# Nanobody substitutions at a mixed hydrophobic and acidic site on ribonuclease HII

This site on ribonuclease HII posed a problem of mixed chemistry. Nonpolar side chains lay among glutamates on its helices, next to a C-terminal tail that offered aromatic rings and exposed backbone. A nanobody had to cover the greasy surfaces while accommodating the polar groups around them. All structures and outcomes here came from a structure prediction model, and none was tested experimentally.

Target sequence: MPYEPPTHTVERSLRATTGAKVIAGVDEVGRGAWAGPVTVCAAITGLRRPPEGLTDSKLLTVKRRTVLAEELRKWVTSYALGHASPEEIDALGMTAALRLAAVRALEALPVRPDAVILDGKHDYLGSPWKVRTVIKGDQSCVAVAAASVIAKVQRDKMMAELGIEHADFGFAANAGYPSPVHKAALAERGPTPYHRLSWAYLDALPQWRHLKKVRSWADGSVPEIEGQLGFDF

Starting nanobody: EVQLVESGGGLVQPGRSLTLSCAASGFIFSLQEMGWYRQAPGKQRELVAAIGITGAKYADSVKGRFTISRDNAKNSIYLQMNSLRPEDTALYYCAAQSLLLPSLGYWGQGTQVTVSS

Here is the predicted structure of the unmutated complex.
């Protein structure tokens, strides 16, 4: 079947049923990677017509996605990114780390949204945010699709930059996801500082499994990290 | 090995402008959140402005007067300080924190800004 472009249908419904005036589309990337952050973008687009060819970021070539991300960053009303580090993922678990990254993205927007369209089935964001989940929202909702493309391109760029110092791991190509190159480098060299050390892949690495971390934050609170400067007001 | 080197401080009259620069080396510059702190004599060090991937944030006391900016090609951040006041007098520090390894934070040596008649 031909791919249908995303629309503003869900955003219009939220405006009508809830009175929300400022709505952000939110999507994440990097949830399944063994290394690097989980990255969330929050994008505010209004009901404006999107750039031609907006679609699920995974359906785009690297070259096309990069060009589209540049267009989208200029076209959206505003956007912001939030990240949760490998250390935060290890401490909190993925669900809480996703919430942390999403809250960081939403709070970095110049205007706080009245409601959020969140990609997927599960509302990992919760109170106090007013959330509408949309399964495959990155394909159907303009704001979520824009967030998806922006987040993917930004995270891929960050992983490629890490790959300069860790070339054997293939981060420029695999973005921290498992691949034959990544697995071979892990077996030979062990995890980098950017690897998620609480994850099961370490159990299969006899030389390195002693490095596996146990999740340390049972209550879901954000850990205080020694040396962290805190660039928040 | 990581170095943050501030420059551009000096003595200026109230109402004038200065531009501070911070040149960084020894880390992947694009993967840092960066900012400016200041410390006036007898006061605690305070955050003035910060810049990440998505944008800039400012202390209320400097909004509308100060602008932080970033040039990844030059591994530098800048603080444009307009409409300077005597209460802006302080030692200004460049700071960086790794986005992916938040336990790694760095400070410069500081550059003095003095605003007086």
């Amino acid at each position: 079947m031909p791919y249908e472009p995303p629309t503003h249908t869900v955003e219009r419904s939220l405006r009508a049923t809830t009175g929300a005036k400022v709505i952000a589309g939110v999507d994440e990337v990097g949830r399944g990677a063994w290394a690097g952050p989980v990255t969330v973008c929050a994008a505010i687009t209004g009901l404006r017509r999107p750039p031609e060819g907006l679609t699920d970021s995974k359906l785009l070539t690297v070259k096309r996605r990069t060009v589209l991300a540049e267009e989208l960053r200029k076209w959206v009303t505003s956007y912001a990114l939030g990240h949760a580090s490998p250390e935060e993922i290890d401490a909190l678990g993925m669900t809480a780390a996703l919430r942390l990254a999403a809250v960081r993205a939403l709070e970095a927007l110049p205007v706080r949204p009245d409601a959020v369209i969140l990609d997927g089935k599960h509302d990992y964001l919760g109170s106090p945010w007013k959330v509408r989940t949309v399964i495959k929202g990155d394909q159907s909702c303009v704001a979520v699709a824009a967030a998806s493309v922006i987040a993917k391109v930004q995270r891929d760029k960050m992983m490629a930059e890490l790959g300069i110092e860790h070339a054997d791991f293939g981060f420029a190509a695999n973005a921290g996801y498992p691949s034959p190159v990544h697995k071979a480098a892990l077996a030979e060299r062990g995890p980098t500082p950017y690897h998620r050390l609480s994850w099961a892949y370490l159990d299969a690495l006899p030389q390195w499994r002693h490095l596996k971390k146990v999740r340390s934050w049972a209550d879901g609170s954000v850990p205080e990290i020694e040396g962290q400067l805190g660039f928040d007001f | 090995e990581v170095q943050l080197v501030e420059s551009g401080g000096g003595l200026v009259q109230p109402g004038r402008s200065l531009t501070l620069s911070c040149a960084a080396s020894g880390f992947i510059f694009s993967l840092q959140e960066m900012g400016w702190y200041r410390q006036a004599p007898g006061k605690q060090r305070e955050l003035v402005a910060a810049i990440g991937i998505t944008g800039a944030k400012y202390a209320d006391s400097v909004k509308g007067r100060f602008t932080i900016s970033r040039d990844n090609a030059k591994n530098s951040i800048y603080l444009q300080m307009n409409s300077l006041r005597p209460e802006d007098t302080a030692l200004y520090y460049c700071a960086a924190q790794s986005l992916l390894l938040p336990s790694l934070g760095y400070w410069g040596q500081g550059t003095q800004v003095t605003v007086s008649s």

Residues were numbered sequentially along each chain, without an antibody numbering scheme. Each step was made on the best design so far, the incumbent, and compared with it.

## CDR3 and the nonpolar patch

Step 1 combined L100->V with P102->G and was predicted to be very harmful. In the starting design, L100 lay against target P37, M158, L162 and Y194, while P102 met target S85, I225 and Q228. The variant had no reliable pose. Valine's shorter reach or glycine's flexibility may have unsettled the loop, but the two effects could not be separated.

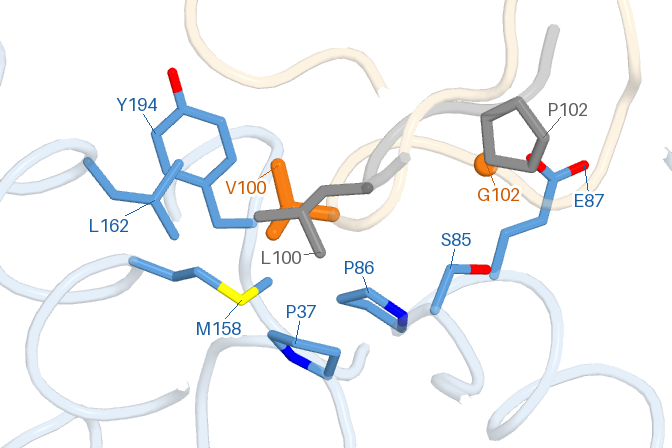
L100->V and P102->G near target P37, S85, M158, L162 and Y194, with old side chains gray, new ones orange and target residues blue. Each close-up shows one of several predicted models, with close polar atoms joined by dashes; a bond that most other predictions lack is treated as absent in the text.

The calculation strongly disfavored step 2, L100->Y with S103->L. Binder S103 had only grazed target E87 and the tail, and the new complex could not be placed with confidence. Tyrosine may have been too bulky for the patch that L100 occupied, although neither replacement of L100 was tested alone.

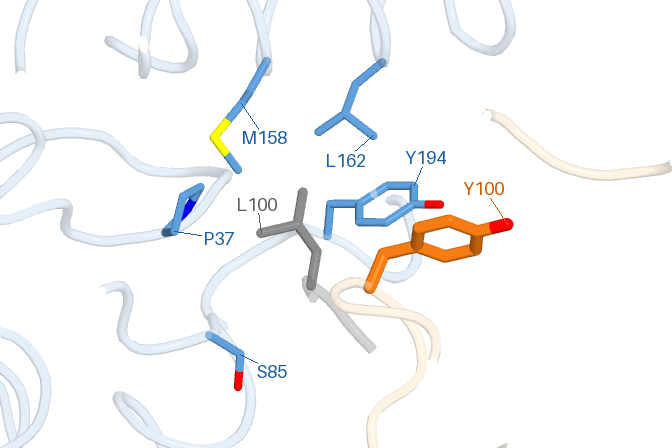
L100->Y, laid onto the earlier design's pose, among target P37, M158, L162 and Y194.

## CDR1 and the target's tail

In step 3, E33->P and G35->K were predicted to be severely deleterious. Binder E33 had rested against target F231, which G35 only brushed. No dependable pose emerged. Proline could have distorted the binder's backbone, and lysine could have crowded the space around the phenyl ring.

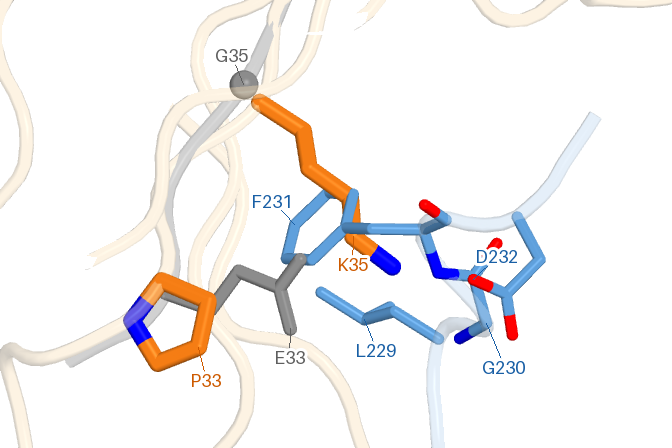
E33->P and G35->K, overlaid on the earlier design's pose, beside target L229, G230, F231 and D232.

Step 4 paired E33->R with the CDR3 substitution S103->D, and was predicted to be highly harmful. With no trustworthy pose, only the old contacts offered clues. Arginine would have put a long cation beside target F231, and aspartate a negative charge near target E87 and E226. Either might have fitted poorly. The starting design remained the incumbent.

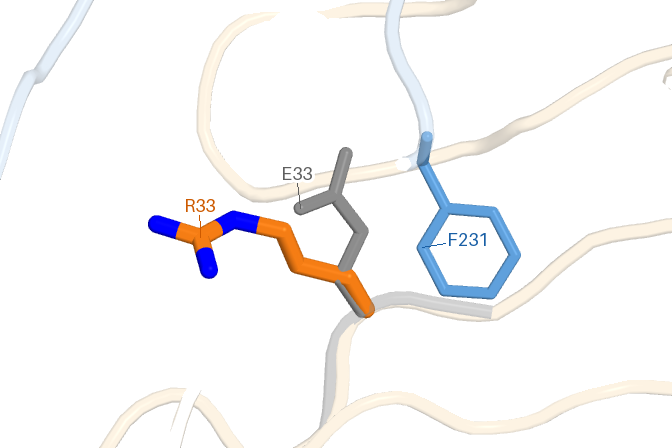
E33->R, placed on the earlier design's pose, next to target F231.

## Side-chain packing in CDR3 and CDR1

Step 5, L101->R alone, was predicted to be helpful and gave a new incumbent. Arginine lay against target P193 and Y194 just as leucine had, so the contacts did not explain the gain. Its aliphatic stem may have preserved the packing while its charge suited the acidic surroundings, though no salt bridge appeared.

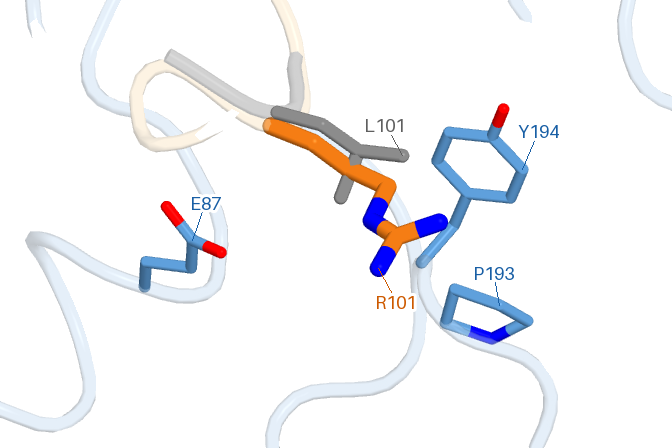
L101->R with target E87, P193 and Y194.

E33->I and L99->I, made together in step 6, were favored by the calculation, and both were carried forward. Where E33 had met only target F231, I33 reached F233 as well. L99 had scarcely touched target S85, whereas I99 settled against H83.

Nearby, binder A50 gained contact with target F233, and binder K57 and Q97 gained hydrogen bonds to the backbones of target D232 and F231, respectively. Binder L47 lost target D232 and F233, and binder T54 lost target L81. A nonpolar side chain plausibly suited the phenyl rings better than a carboxylate, but the credit belonged to the pair.

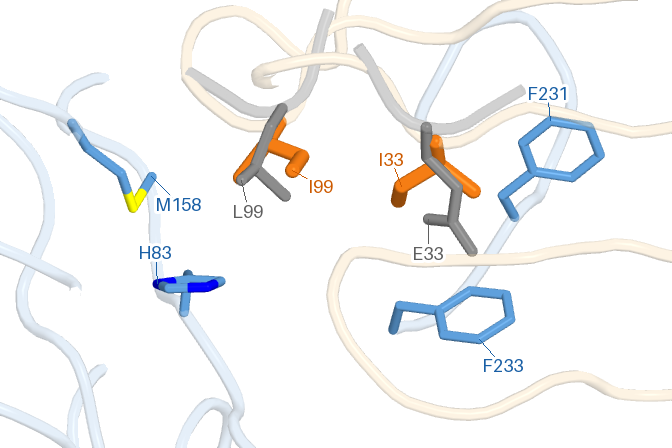
E33->I and L99->I with target H83, M158, F231 and F233.

## The tail's backbone and its surroundings

Step 7 made Q97->E, which was predicted to be deleterious. Binder Q97 had hydrogen-bonded to the target backbone from Q228 through F231. Glutamate kept the bonds to L229 and G230 but lost those to Q228 and F231, along with packing against G227. Binder P102 picked up target E87. The likely cause was that glutamine's amide can both donate and accept hydrogen bonds, whereas a carboxylate only accepts them and is costly to bury.

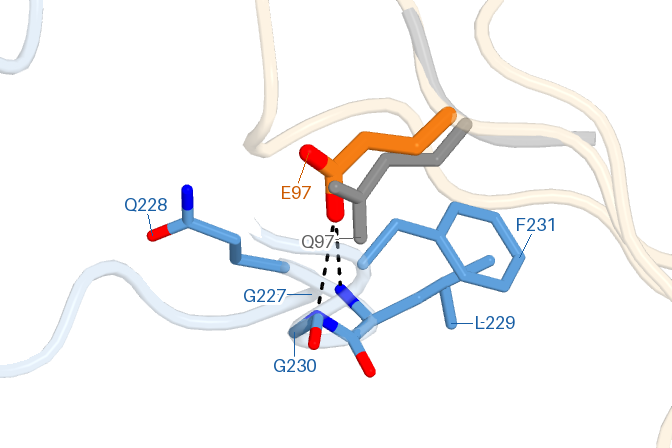
Q97->E beside the target tail from G227 to F231.

The calculation disfavored step 8, L31->Y with I33->W. Binder L31 had touched target M158 and L162. Tyrosine kept M158, gave up L162, and both packed against and hydrogen-bonded to target E161. W33 retained target F231 and F233 and added target R104. However, the hydrogen bonds from binder S30 to target E161 and from binder Q97 to the target F231 backbone disappeared. The larger rings seemed to make their contacts at their neighbors' expense.

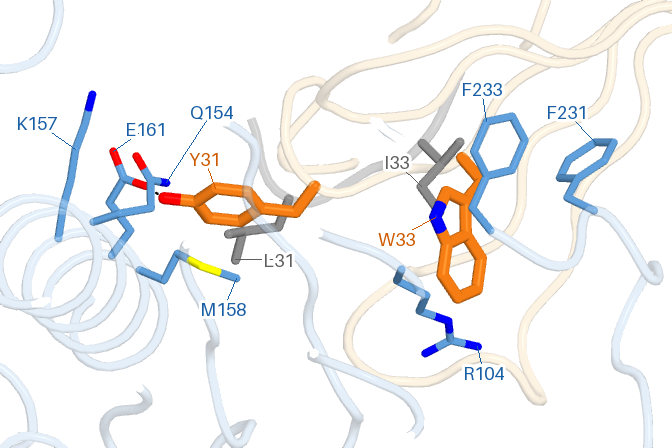
L31->Y and I33->W with target R104, M158, E161, F231 and F233.

M34->F, in step 9, was predicted to be neutral and was not kept. Both side chains made only glancing contact with target F231, which suggested that this position contributed little directly. Binder P102 again gained target E87, with no evident benefit.

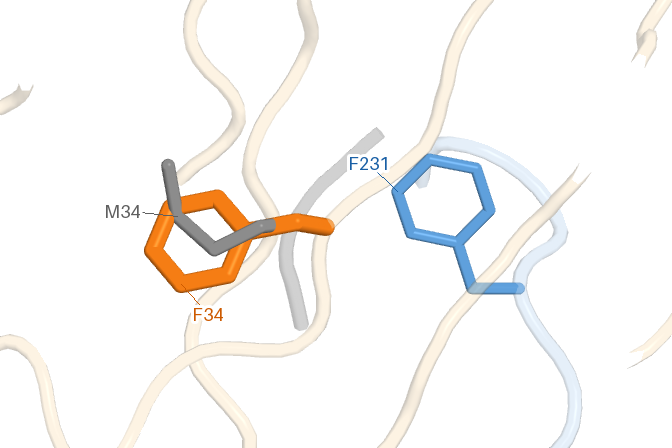
M34->F near target F231.

Step 10 joined Q97->Y to L104->G and was heavily disfavored by the calculation. The variant yielded no credible pose. Tyrosine removed the amide that had bonded to the tail's backbone and put a bulky ring in its place. Binder L104 had only skimmed target Q228, but glycine there might also have loosened CDR3.

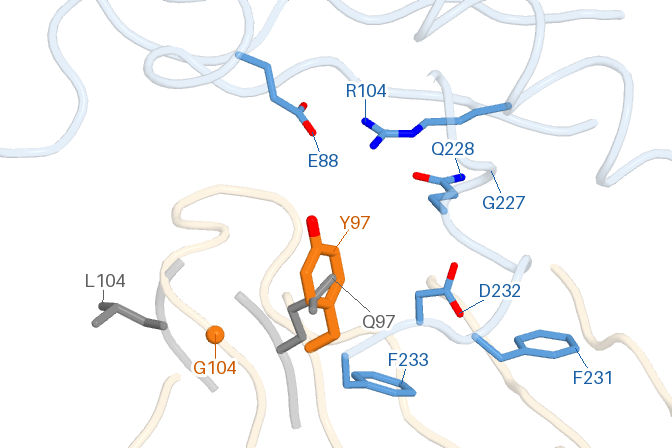
Binder Q97->Y and L104->G with target E88, R104, Q228, F231 and F233.

## CDR3 along the acidic edge and the tail

For step 11, I28->L with S103->L, the prediction was a harmful effect. In CDR1, I28 had rested on target E161 and L162, while L28 met E165 instead. In the incumbent, S103 hydrogen-bonded to target E87 through both backbone and side chain, and leucine exchanged those bonds for packing against target I225 and E226. That was plausibly a poor trade, although the shift in CDR1 could also have mattered.

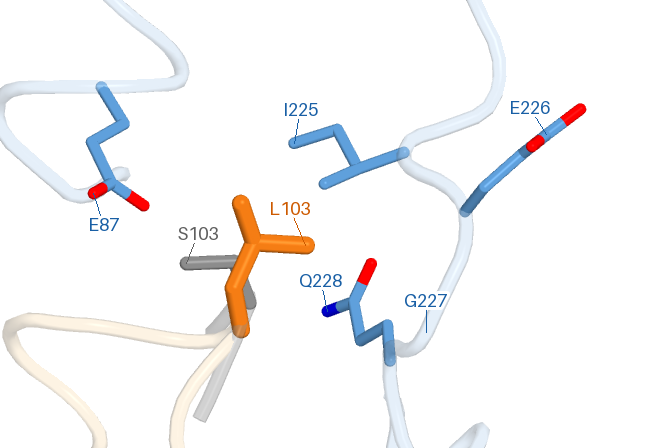
S103->L with target E87, I225 and E226.

Step 12 introduced I99->T and P102->D, which were predicted to be very deleterious. I99 had contacted target H83. P102 had lain against target S85 and E88, with a hydrogen bond between its backbone and that of target Q228. The variant could not be positioned reliably. Threonine offered less nonpolar surface, while aspartate removed proline's rigidity and may have been repelled by target E87 and E88.

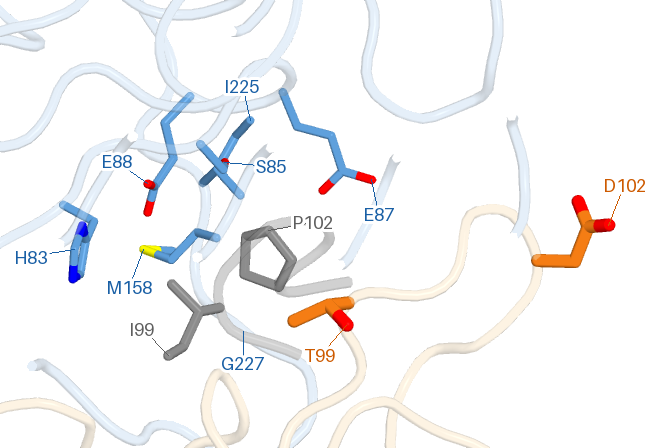
I99->T and P102->D, laid onto the earlier design's pose, near target H83, S85, E87 and E88.

G105->H and Y106->D, in step 13, were predicted to be harmless but brought no clear gain, so the incumbent stayed. Histidine replaced a hydrogen bond from the G105 backbone to target Q228 with packing against target L229. Y106 had hardly reached L229, and aspartate made no lasting target contact. The exchange at position 105 may have roughly balanced out.

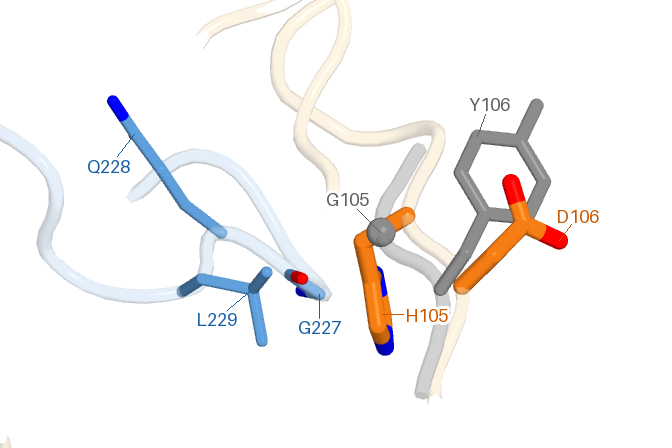
G105->H and Y106->D beside target G227, Q228 and L229.

## CDR2 and the target strand

Step 14, I53->D with G55->H, was predicted to be beneficial, and both substitutions were kept. I53 had leaned on target H83 and M158, whereas aspartate hydrogen-bonded to H83. G55 had only grazed target F233, but histidine packed against both F233 and A108. Binder T54 also gained target A80 and L81, and binder P102 gained target E87. A polar partner for the target histidine and a ring filling open space may both have helped, though neither was tested alone.

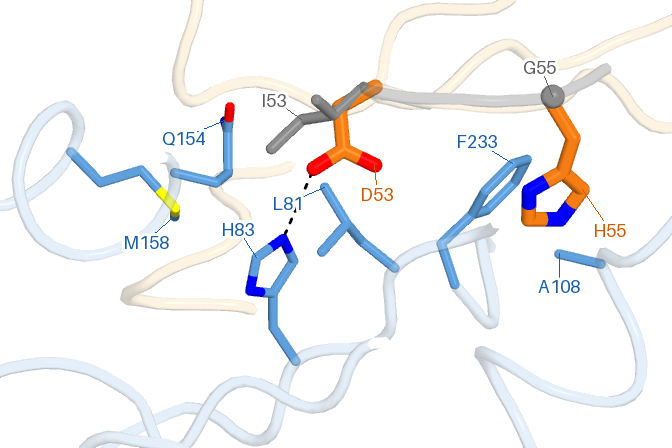
I53->D and G55->H with target L81, H83, A108, M158 and F233.

## The whole interface

The best design was the incumbent after step 14, carrying E33->I, I53->D, G55->H, L99->I and L101->R. The calculation strongly favored it over the start and modelled its interface with confidence.

Final nanobody: EVQLVESGGGLVQPGRSLTLSCAASGFIFSLQIMGWYRQAPGKQRELVAAIGDTHAKYADSVKGRFTISRDNAKNSIYLQMNSLRPEDTALYYCAAQSILRPSLGYWGQGTQVTVSS

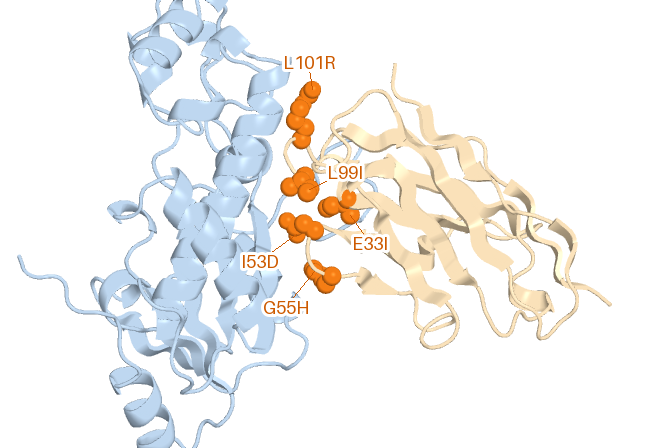
The whole final complex, with the target pale blue, the binder pale orange and side chains that differ from the start as orange spheres.

The predictions favored a binder that surrounded the target's tail with mostly nonpolar surface. Binder I33, Y37, L47, A50, H55 and K57 gathered around target F231 and F233, while binder A95 and W107 met target L229. Along the tail's backbone, a neutral amide at binder position 97 was preferred to a carboxylate.

On the body of the target, the favored design used medium-sized aliphatic residues at binder positions 28, 31, 99 and 100, proline at 102, and arginine in place of leucine at 101. Its small polar residues S30, D53 and S103 hydrogen-bonded to target E161, H83 and E87, respectively.

The predictions argued against large aromatics at binder positions 31, 33, 97 and 100, proline or arginine at 33, and lysine at 35. They also disfavored variants with smaller side chains at 99 or 100, glycine at 102 or 104, aspartate at 102 or 103, or leucine at 103. These warnings came from paired substitutions, so they were less certain than the preferences isolated at positions 97 and 101.